The target is a glutaredoxin-like protein with the sequence: SLSLSVCVCQSVMLLSGVARAVTQHCRRTPVLTLFTKELCPLCDEAKAALEPYRHRFELQEVDITRPENRVWFDRYHQHIPVFHLNGQFLMQHRVNAVLLERRLEEQPITTPN

The starting design is a 64-residue minibinder with the sequence: GYEKENYIMNMLYEYVLEYIKDSMEAEDIAYEFMEKFKKEIESESAEAVLAKMVEAFKKWLAAQ

Computed backbone of the complex, before any changes:
């Protein structure tokens, strides 16, 4: 299996001692993908709304107007900003904080007890 | 409006995802229903049209 294990560094403090730094790579950091374009006020508002959560994910911006992103343009040009979490559709237009929080909590950690 | 359409899509997608494991398929289904009910979305309350869309989805699902 090719599970990519990039650990989120939050539960290390529950483990005592110095070893907490060694284990912080046990949980994958989720990737939030923002489908966007230049001159997009809703996209600008969305990025601002994401700021309180920036420590909980890696932000990937995809400019749908670029030639290599034609598939995304065809799919999303009428719906931007669109958000995916780890490649899965999450929400569109405005950040839904309740949904975002729920989906971030659902991200797996390496082997619960 | 714009806020209404956003609300409806998010709610519909979450409902469809409870039954359709593939997230891209669930998304495609939700957008298809958004297109089917485009006129109702423009003319009815979000709650009224969402109820119709959910009922239509349930019928579609039972026919699969």
């Amino acid at each position: 299996s090719l599970s990519l294990s990039v650990c989120v560094c939050q539960s290390v403090m529950l483990l005592s001692g110095v070893a907490r730094a060694v284990t912080q790579h046990c949980r994958r950091t989720p990737v939030l993908t923002l489908f966007t374009k230049e001159l997009c006020p809703l996209c600008d508002e969305a990025k601002a709304a994401l700021e309180p959560y920036r420590h909980r994910f890696e932000l990937q911006e995809v400019d749908i107007t670029r030639p290599e992103n034609r598939v995304w343009f065809d799919r999303y040009h009428q719906h931007i900003p669109v958000f995916h979490l780890n490649g899965q559709f999450l929400m569109q237009h405005r950040v839904n904080a309740v949904l975002l929080e729920r989906r971030l909590e659902e991200q797996p950690i390496t082997t619960p007890n | 409006g714009y806020e209404k359409e956003n609300y409806i899509m998010n709610m519909l997608y979450e409902y469809v995802l409870e039954y359709i494991k593939d997230s891209m398929e669930a998304e495609d289904i939700a957008y298809e229903f958004m297109e089917k009910f485009k006129k109702e979305i423009e003319s009815e309350s979000a709650e009224a049209v969402l109820a119709k869309m959910v009922e239509a989805f349930k019928k579609w699902l039972a026919a699969q």

The site centers on a target strand that includes Gln88, Phe89 and Gln92, followed by a loop carrying His93 and Arg94. Binder helix 1 lies along this stretch, while helix 2 reaches target Arg75, Tyr76 and His79. All structures and changes in binding described here are predicted by computation, and none has been measured. Each variant is made from, and compared with, the best design so far, called the parent.

The first variant combines M24E and E27W in helix 2. In the parent, Met24 rests against target Arg75, while Glu27 forms a salt bridge with that arginine, hydrogen-bonds to target Tyr76 and lies against Tyr76 and Phe89. The pair is computed to be unfavorable and is dropped. No reliable bound arrangement emerges. Loss of the glutamate's polar contacts is a plausible cause, but this variant cannot separate the substitutions.

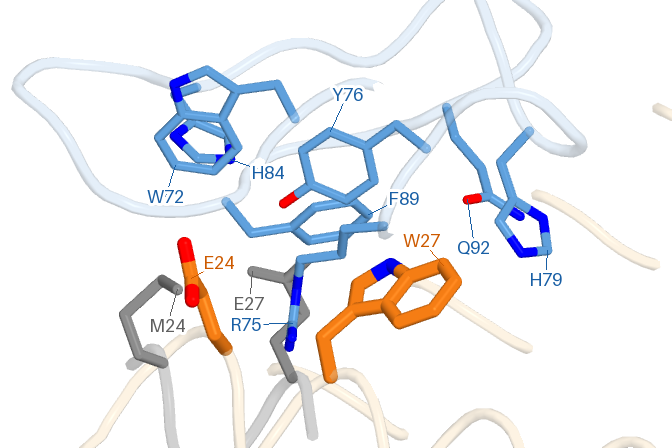
E27W and M24E near target Trp72, Arg75, Tyr76 and Phe89, with old side chains in gray, new ones in orange and target residues in blue. Throughout, dashed lines are the polar contacts of just the one model drawn; a bond that most other predictions lack is treated as absent in the text.

Y2V shrinks a helix 1 residue whose ring touches target Leu42 and His93. Predicted affinity is essentially unchanged, and the parent stays. Valine still reaches His93 but not Leu42, which suggests that the leucine contact contributes little.

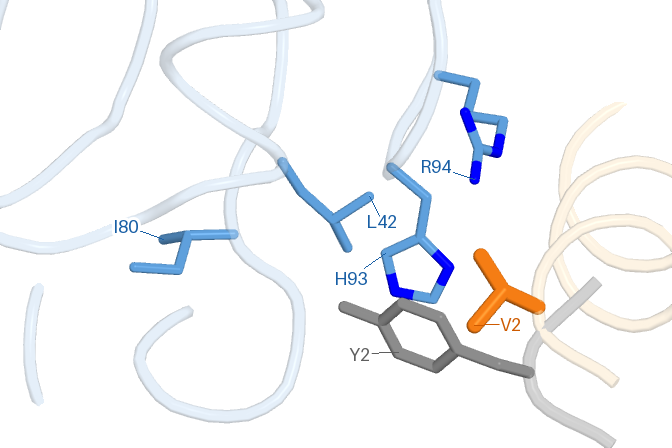
Y2V beside target Leu42, Ile80, His93 and Arg94.

E27M replaces the glutamate that engages target Arg75, Tyr76 and Phe89. The variant is a poorer predicted binder and is set aside. Its placement on the target is uncertain. Methionine is similarly long and flexible but has no charge, so the carboxylate is probably what this position needs.

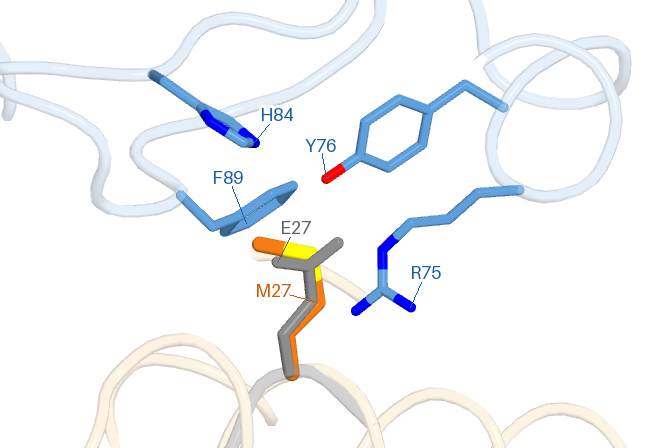
E27M laid onto the parent's pose, with target Arg75, Tyr76, His84 and Phe89.

E5K reverses the charge of a helix 1 residue that has no lasting contact with the target. The substitution is computed to be neutral and is not kept. The lysine only grazes target His93, consistent with a position at the margin of the interface.

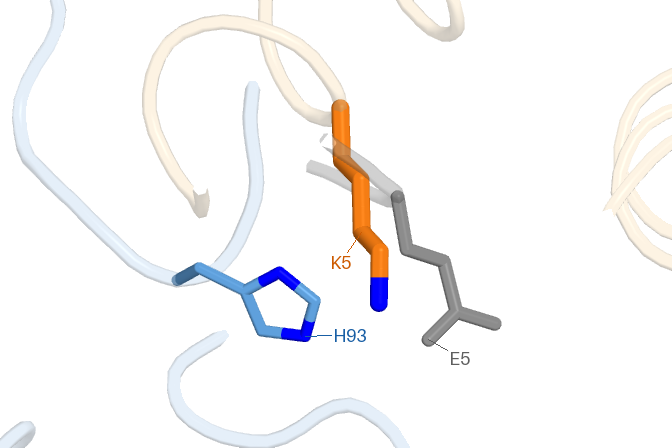
E5K next to target His93.

E27W, now on its own, puts a bulky indole in place of the glutamate held by target Arg75, Tyr76 and Phe89. It is predicted to destabilize the complex, and the parent is retained. The binder has no well-defined position on the target. As with methionine, a hydrophobic side chain apparently cannot make up for the salt bridge and hydrogen bond, even beside aromatic target residues.

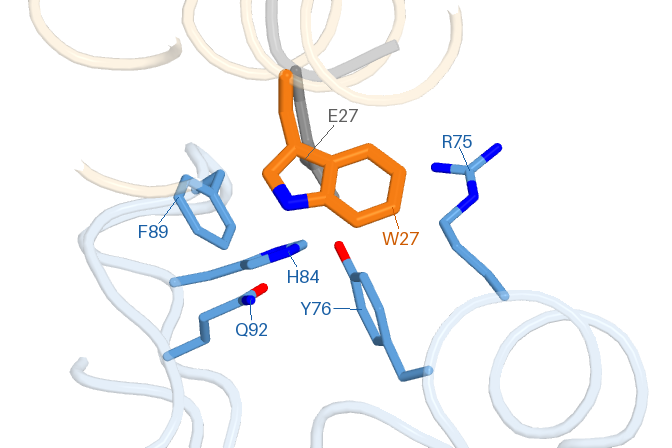
E27W among target Arg75, Tyr76, His84, Phe89 and Gln92.

M11S introduces a small polar residue in helix 1, where the methionine makes no persistent target contact. Predicted affinity increases, and this variant becomes the parent. Ser11 does not engage the target either, but its neighbors change partners. Binder Tyr13 gains a hydrogen bond to target Gln88, binder Asn10 loses contact with target Met91, and binder Glu14 loses its salt bridge to target Arg103. Helix 1 may settle differently, although these exchanges do not clearly explain the gain.

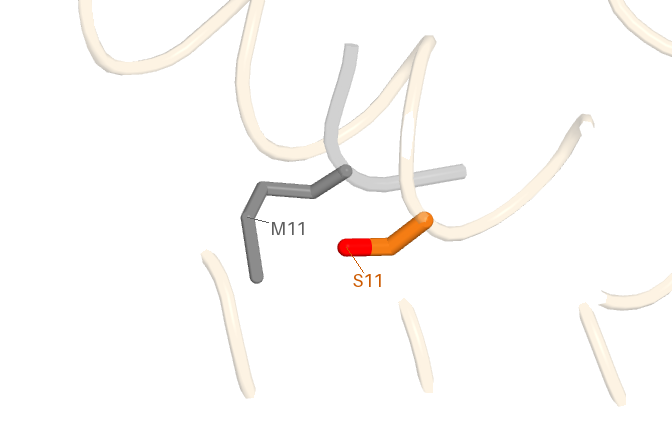
M11S, with no target residue close enough to be drawn.

N6Q and V16A are made together in helix 1. The parent's Asn6 sits against target Gln92 and His93, hydrogen-bonding to the Gln92 backbone and to His93, whereas Val16 has no stable target contact. The result is a better predicted binder, and both substitutions are carried forward. Gln6 gives up His93 but hydrogen-bonds to the target backbone at Gln92 and Arg94, and to target Asn96. Binder Asn10 also gains a hydrogen bond to the backbone of target Leu90. The longer amide may reach backbone groups more easily, though a contribution from Ala16, still away from the target, cannot be excluded.

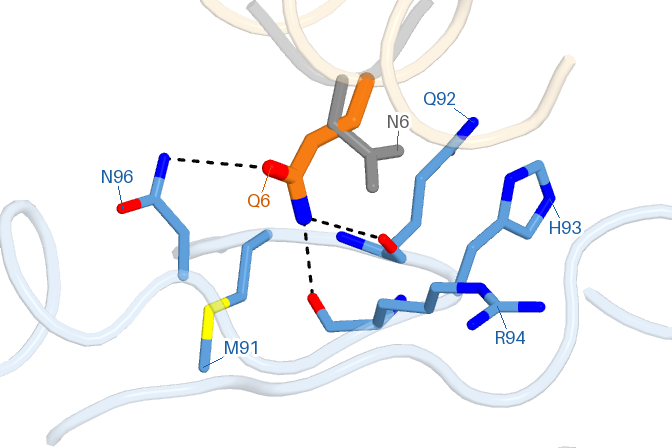
N6Q with target Met91, Gln92, His93, Arg94 and Asn96.

E32K swaps an acid for a base at a helix 2 position that does not engage the target. Computed binding is about the same, so the parent stands. The lysine finds no partner either, presumably because it lies outside the interface.

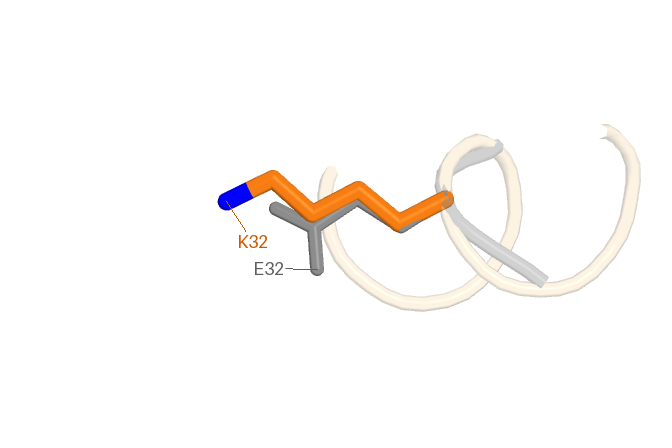
E32K, with no target residue near enough to appear.

The next variant combines Y2I, Q6R and E27L. In the parent, Tyr2 touches target Leu42, His93 and Arg94, Gln6 hydrogen-bonds to target Gln92, Arg94 and Asn96, and Glu27 meets target Arg75, Tyr76 and Phe89. Predicted affinity decreases sharply, and the variant is discarded. No dependable complex is modelled. Removing Glu27 probably contributes, as it did before, and an arginine close to target Arg94 could add repulsion, but the individual shares are unknown.

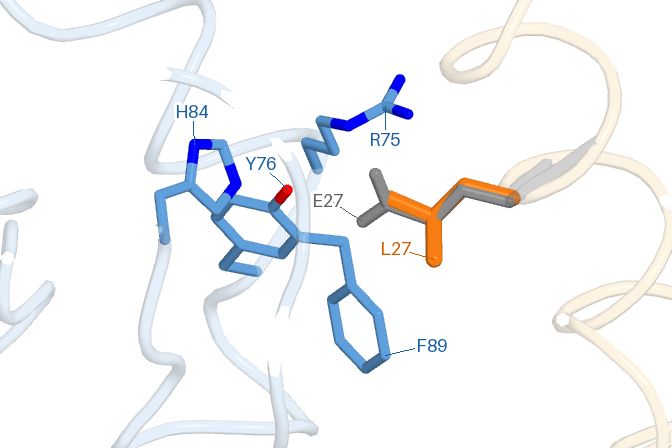
E27L superimposed on the parent's pose, beside target Arg75, Tyr76, His84 and Phe89.

Y2E exchanges the ring lying against target Leu42, His93 and Arg94 for a carboxylate. This is computed to be unfavorable, and tyrosine stays. Glu2 forms a salt bridge with target Arg94, but the packing is gone, as is a salt bridge that the parent makes between binder Glu14 and target Arg102. Since valine kept the His93 contact and was tolerated in an earlier parent, nonpolar contact there may be worth more than an added ion pair.

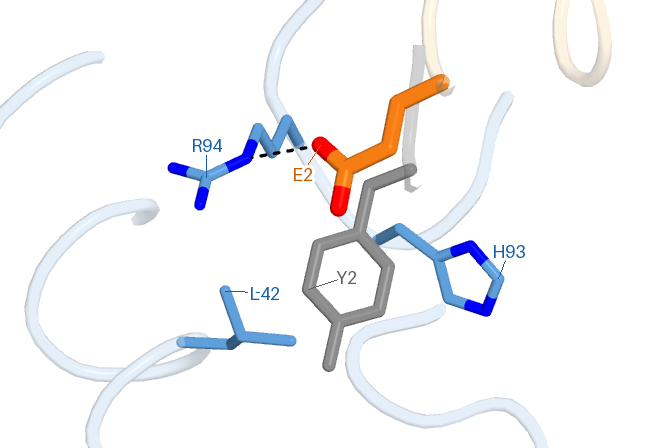
Y2E alongside target Leu42, His93 and Arg94.

Q6L, N10S and E14R alter successive turns of helix 1. Gln6 hydrogen-bonds to target Gln92, Arg94 and Asn96, binder Asn10 bonds to the backbone of target Leu90, and binder Glu14 pairs with target Arg102. Together the substitutions are predicted to destabilize the complex severely, and none is kept. The new contacts cannot be assigned with confidence. Removing both amides while setting a positive charge opposite an arginine is a likely explanation, though no single change is isolated.

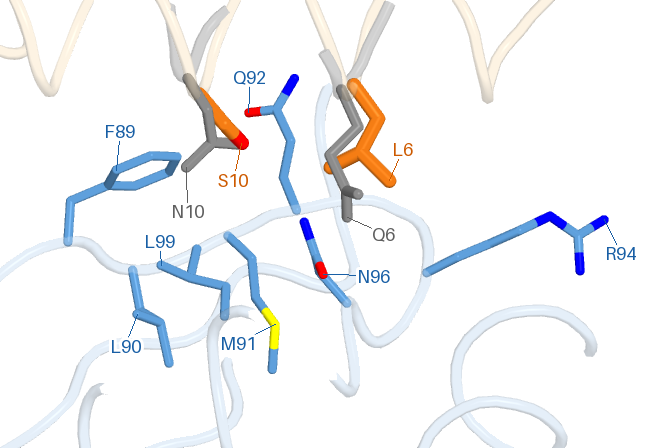
Q6L and N10S with target Leu90, Gln92, Arg94, Asn96 and Leu99.

Q6F, E27L and D28P involve both contacting helices. They replace the glutamine bonded to target Gln92, Arg94 and Asn96, along with the acidic residues paired with target Arg75. The variant is a far poorer predicted binder and is abandoned. Its bound orientation is unresolved. Polar contacts are presumably lost at both ends of the site, and proline, which lacks a backbone amide hydrogen, may also distort helix 2.

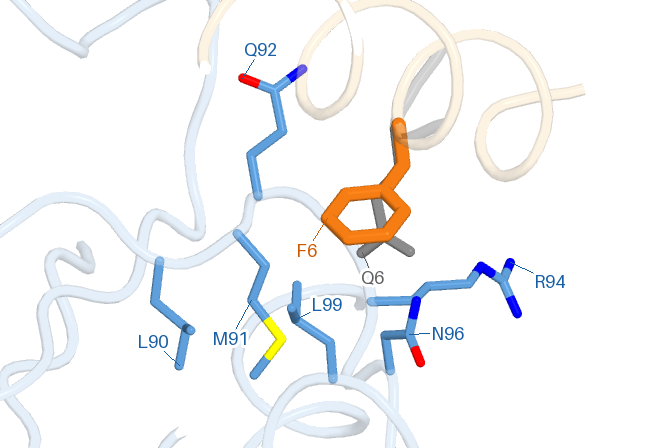
Q6F laid onto the parent's pose, near target Met91, Gln92, Arg94 and Asn96.

Q6D is combined with V49T and V54K. Gln6 is the hydrogen-bonding partner of target Gln92, Arg94 and Asn96, while the valines lie in binder helix 3 without sustained target contact. Predicted affinity increases greatly, making this variant the new parent. Asp6 nestles against target Gln92 and His93 and hydrogen-bonds to both, while binder Tyr31 loses its packing against Gln92. Thr49 and Lys54 stay clear of the target. A short acidic side chain may suit a loop bearing His93 and Arg94, although no salt bridge appears. The helix 3 substitutions could also act through the binder's fold, so the gain belongs to the set.

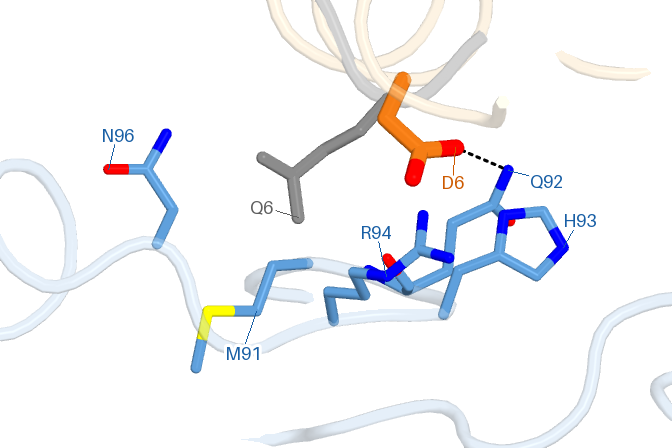
Q6D beside target Met91, Gln92, His93, Arg94 and Asn96.

S23R, E27P and D28E all fall in helix 2. Ser23 touches target Gln88, Glu27 engages target Arg75, Tyr76 and Phe89, and binder Asp28 also pairs with Arg75. The combination is computed to be strongly unfavorable and is not adopted. No trustworthy binding geometry is obtained. Proline removes the position 27 carboxylate and may bend the helix, which makes it the likeliest cause, though the other substitutions may contribute.

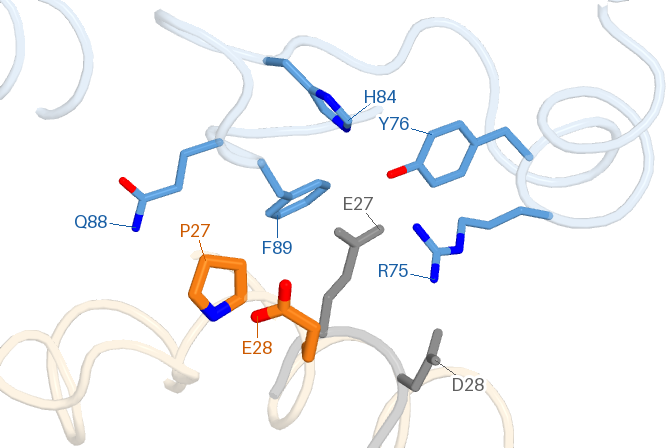
E27P and D28E with target Arg75, Tyr76, His84, Gln88 and Phe89.

S23F enlarges the small residue that rests on target Gln88. The variant is neither a better nor a poorer predicted binder, and serine is retained. The ring covers target Gly87 as well as Gln88, so extra contact at this edge seems to be accommodated without adding much.

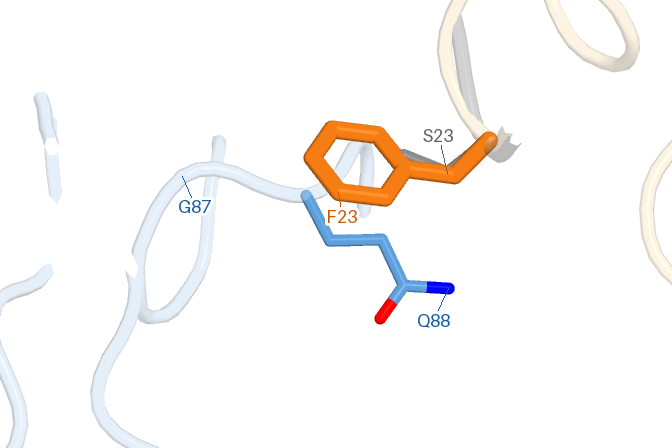
S23F next to target Gly87 and Gln88.

E5D and D6L change adjacent residues of helix 1. Glu5 only brushes target Gln92 and His93, whereas Asp6 lies against both and hydrogen-bonds to them. Predicted affinity decreases steeply, and the parent remains. The binder can no longer be placed reliably. Leucine's side chain cannot form those hydrogen bonds, and position 5 earlier tolerated lysine, so D6L is the more probable cause, though it is not tested alone.

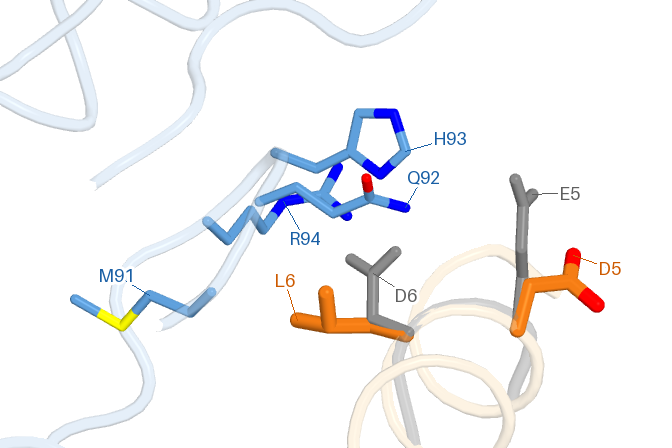
D6L and E5D overlaid on the parent's pose, with target Met91, Gln92, His93 and Arg94.

N10L replaces the amide that hydrogen-bonds to the backbone of target Leu90. The predicted stability of the complex hardly changes, and the substitution is not carried forward. Leu10 instead leans on target Leu99, and this hydrophobic contact may offset the lost hydrogen bond.

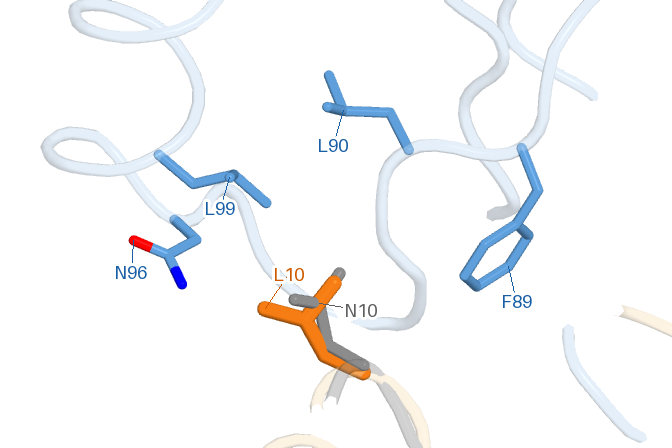
N10L among target Phe89, Leu90, Asn96 and Leu99.

The best design overall is the Q6D, V49T and V54K variant. It is a far better predicted binder than the starting design, from which it differs by N6D, M11S, V16A, V49T and V54K, and its interface is modelled with confidence.

Its sequence is: GYEKEDYIMNSLYEYALEYIKDSMEAEDIAYEFMEKFKKEIESESAEATLAKMKEAFKKWLAAQ

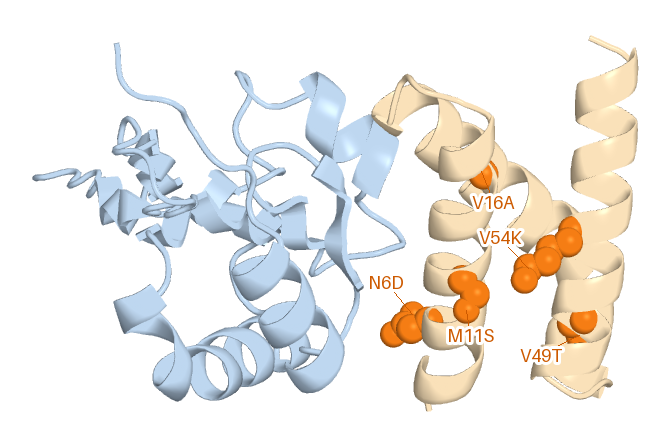
The final complex, with the target in pale blue, the binder in pale orange and side chains that differ from the start as orange spheres.

The predictions favor a binder with a polar anchor on each contacting helix. On helix 2, the anchor is Glu27, which pairs with target Arg75 and hydrogen-bonds to target Tyr76, with binder Asp28 sharing the arginine. Every variant lacking Glu27 is a poorer predicted binder. On helix 1, position 6 calls for a side chain that can hydrogen-bond to the target around Gln92 and His93. Aspartate appears in the best design, while leucine, phenylalanine and arginine appear only in strongly disfavored variants, although this position is never changed alone.

Around these anchors, binder Met9 and Tyr13 cover target Phe89, binder Met24 lies against target Trp72 and Arg75, binder Tyr31 meets target His79 and Gln92, and binder Glu14 pairs with target Arg102. None of these binder residues is tested singly. Position 2 appears to prefer a side chain that packs against target His93, while positions 5, 10, 23 and 32 tolerate the single substitutions tried. Residues outside the interface can also matter, as Ser11 shows. The predictions argue against hydrophobic replacements for the polar anchors, glutamate at position 2 and, less directly, proline within helix 2.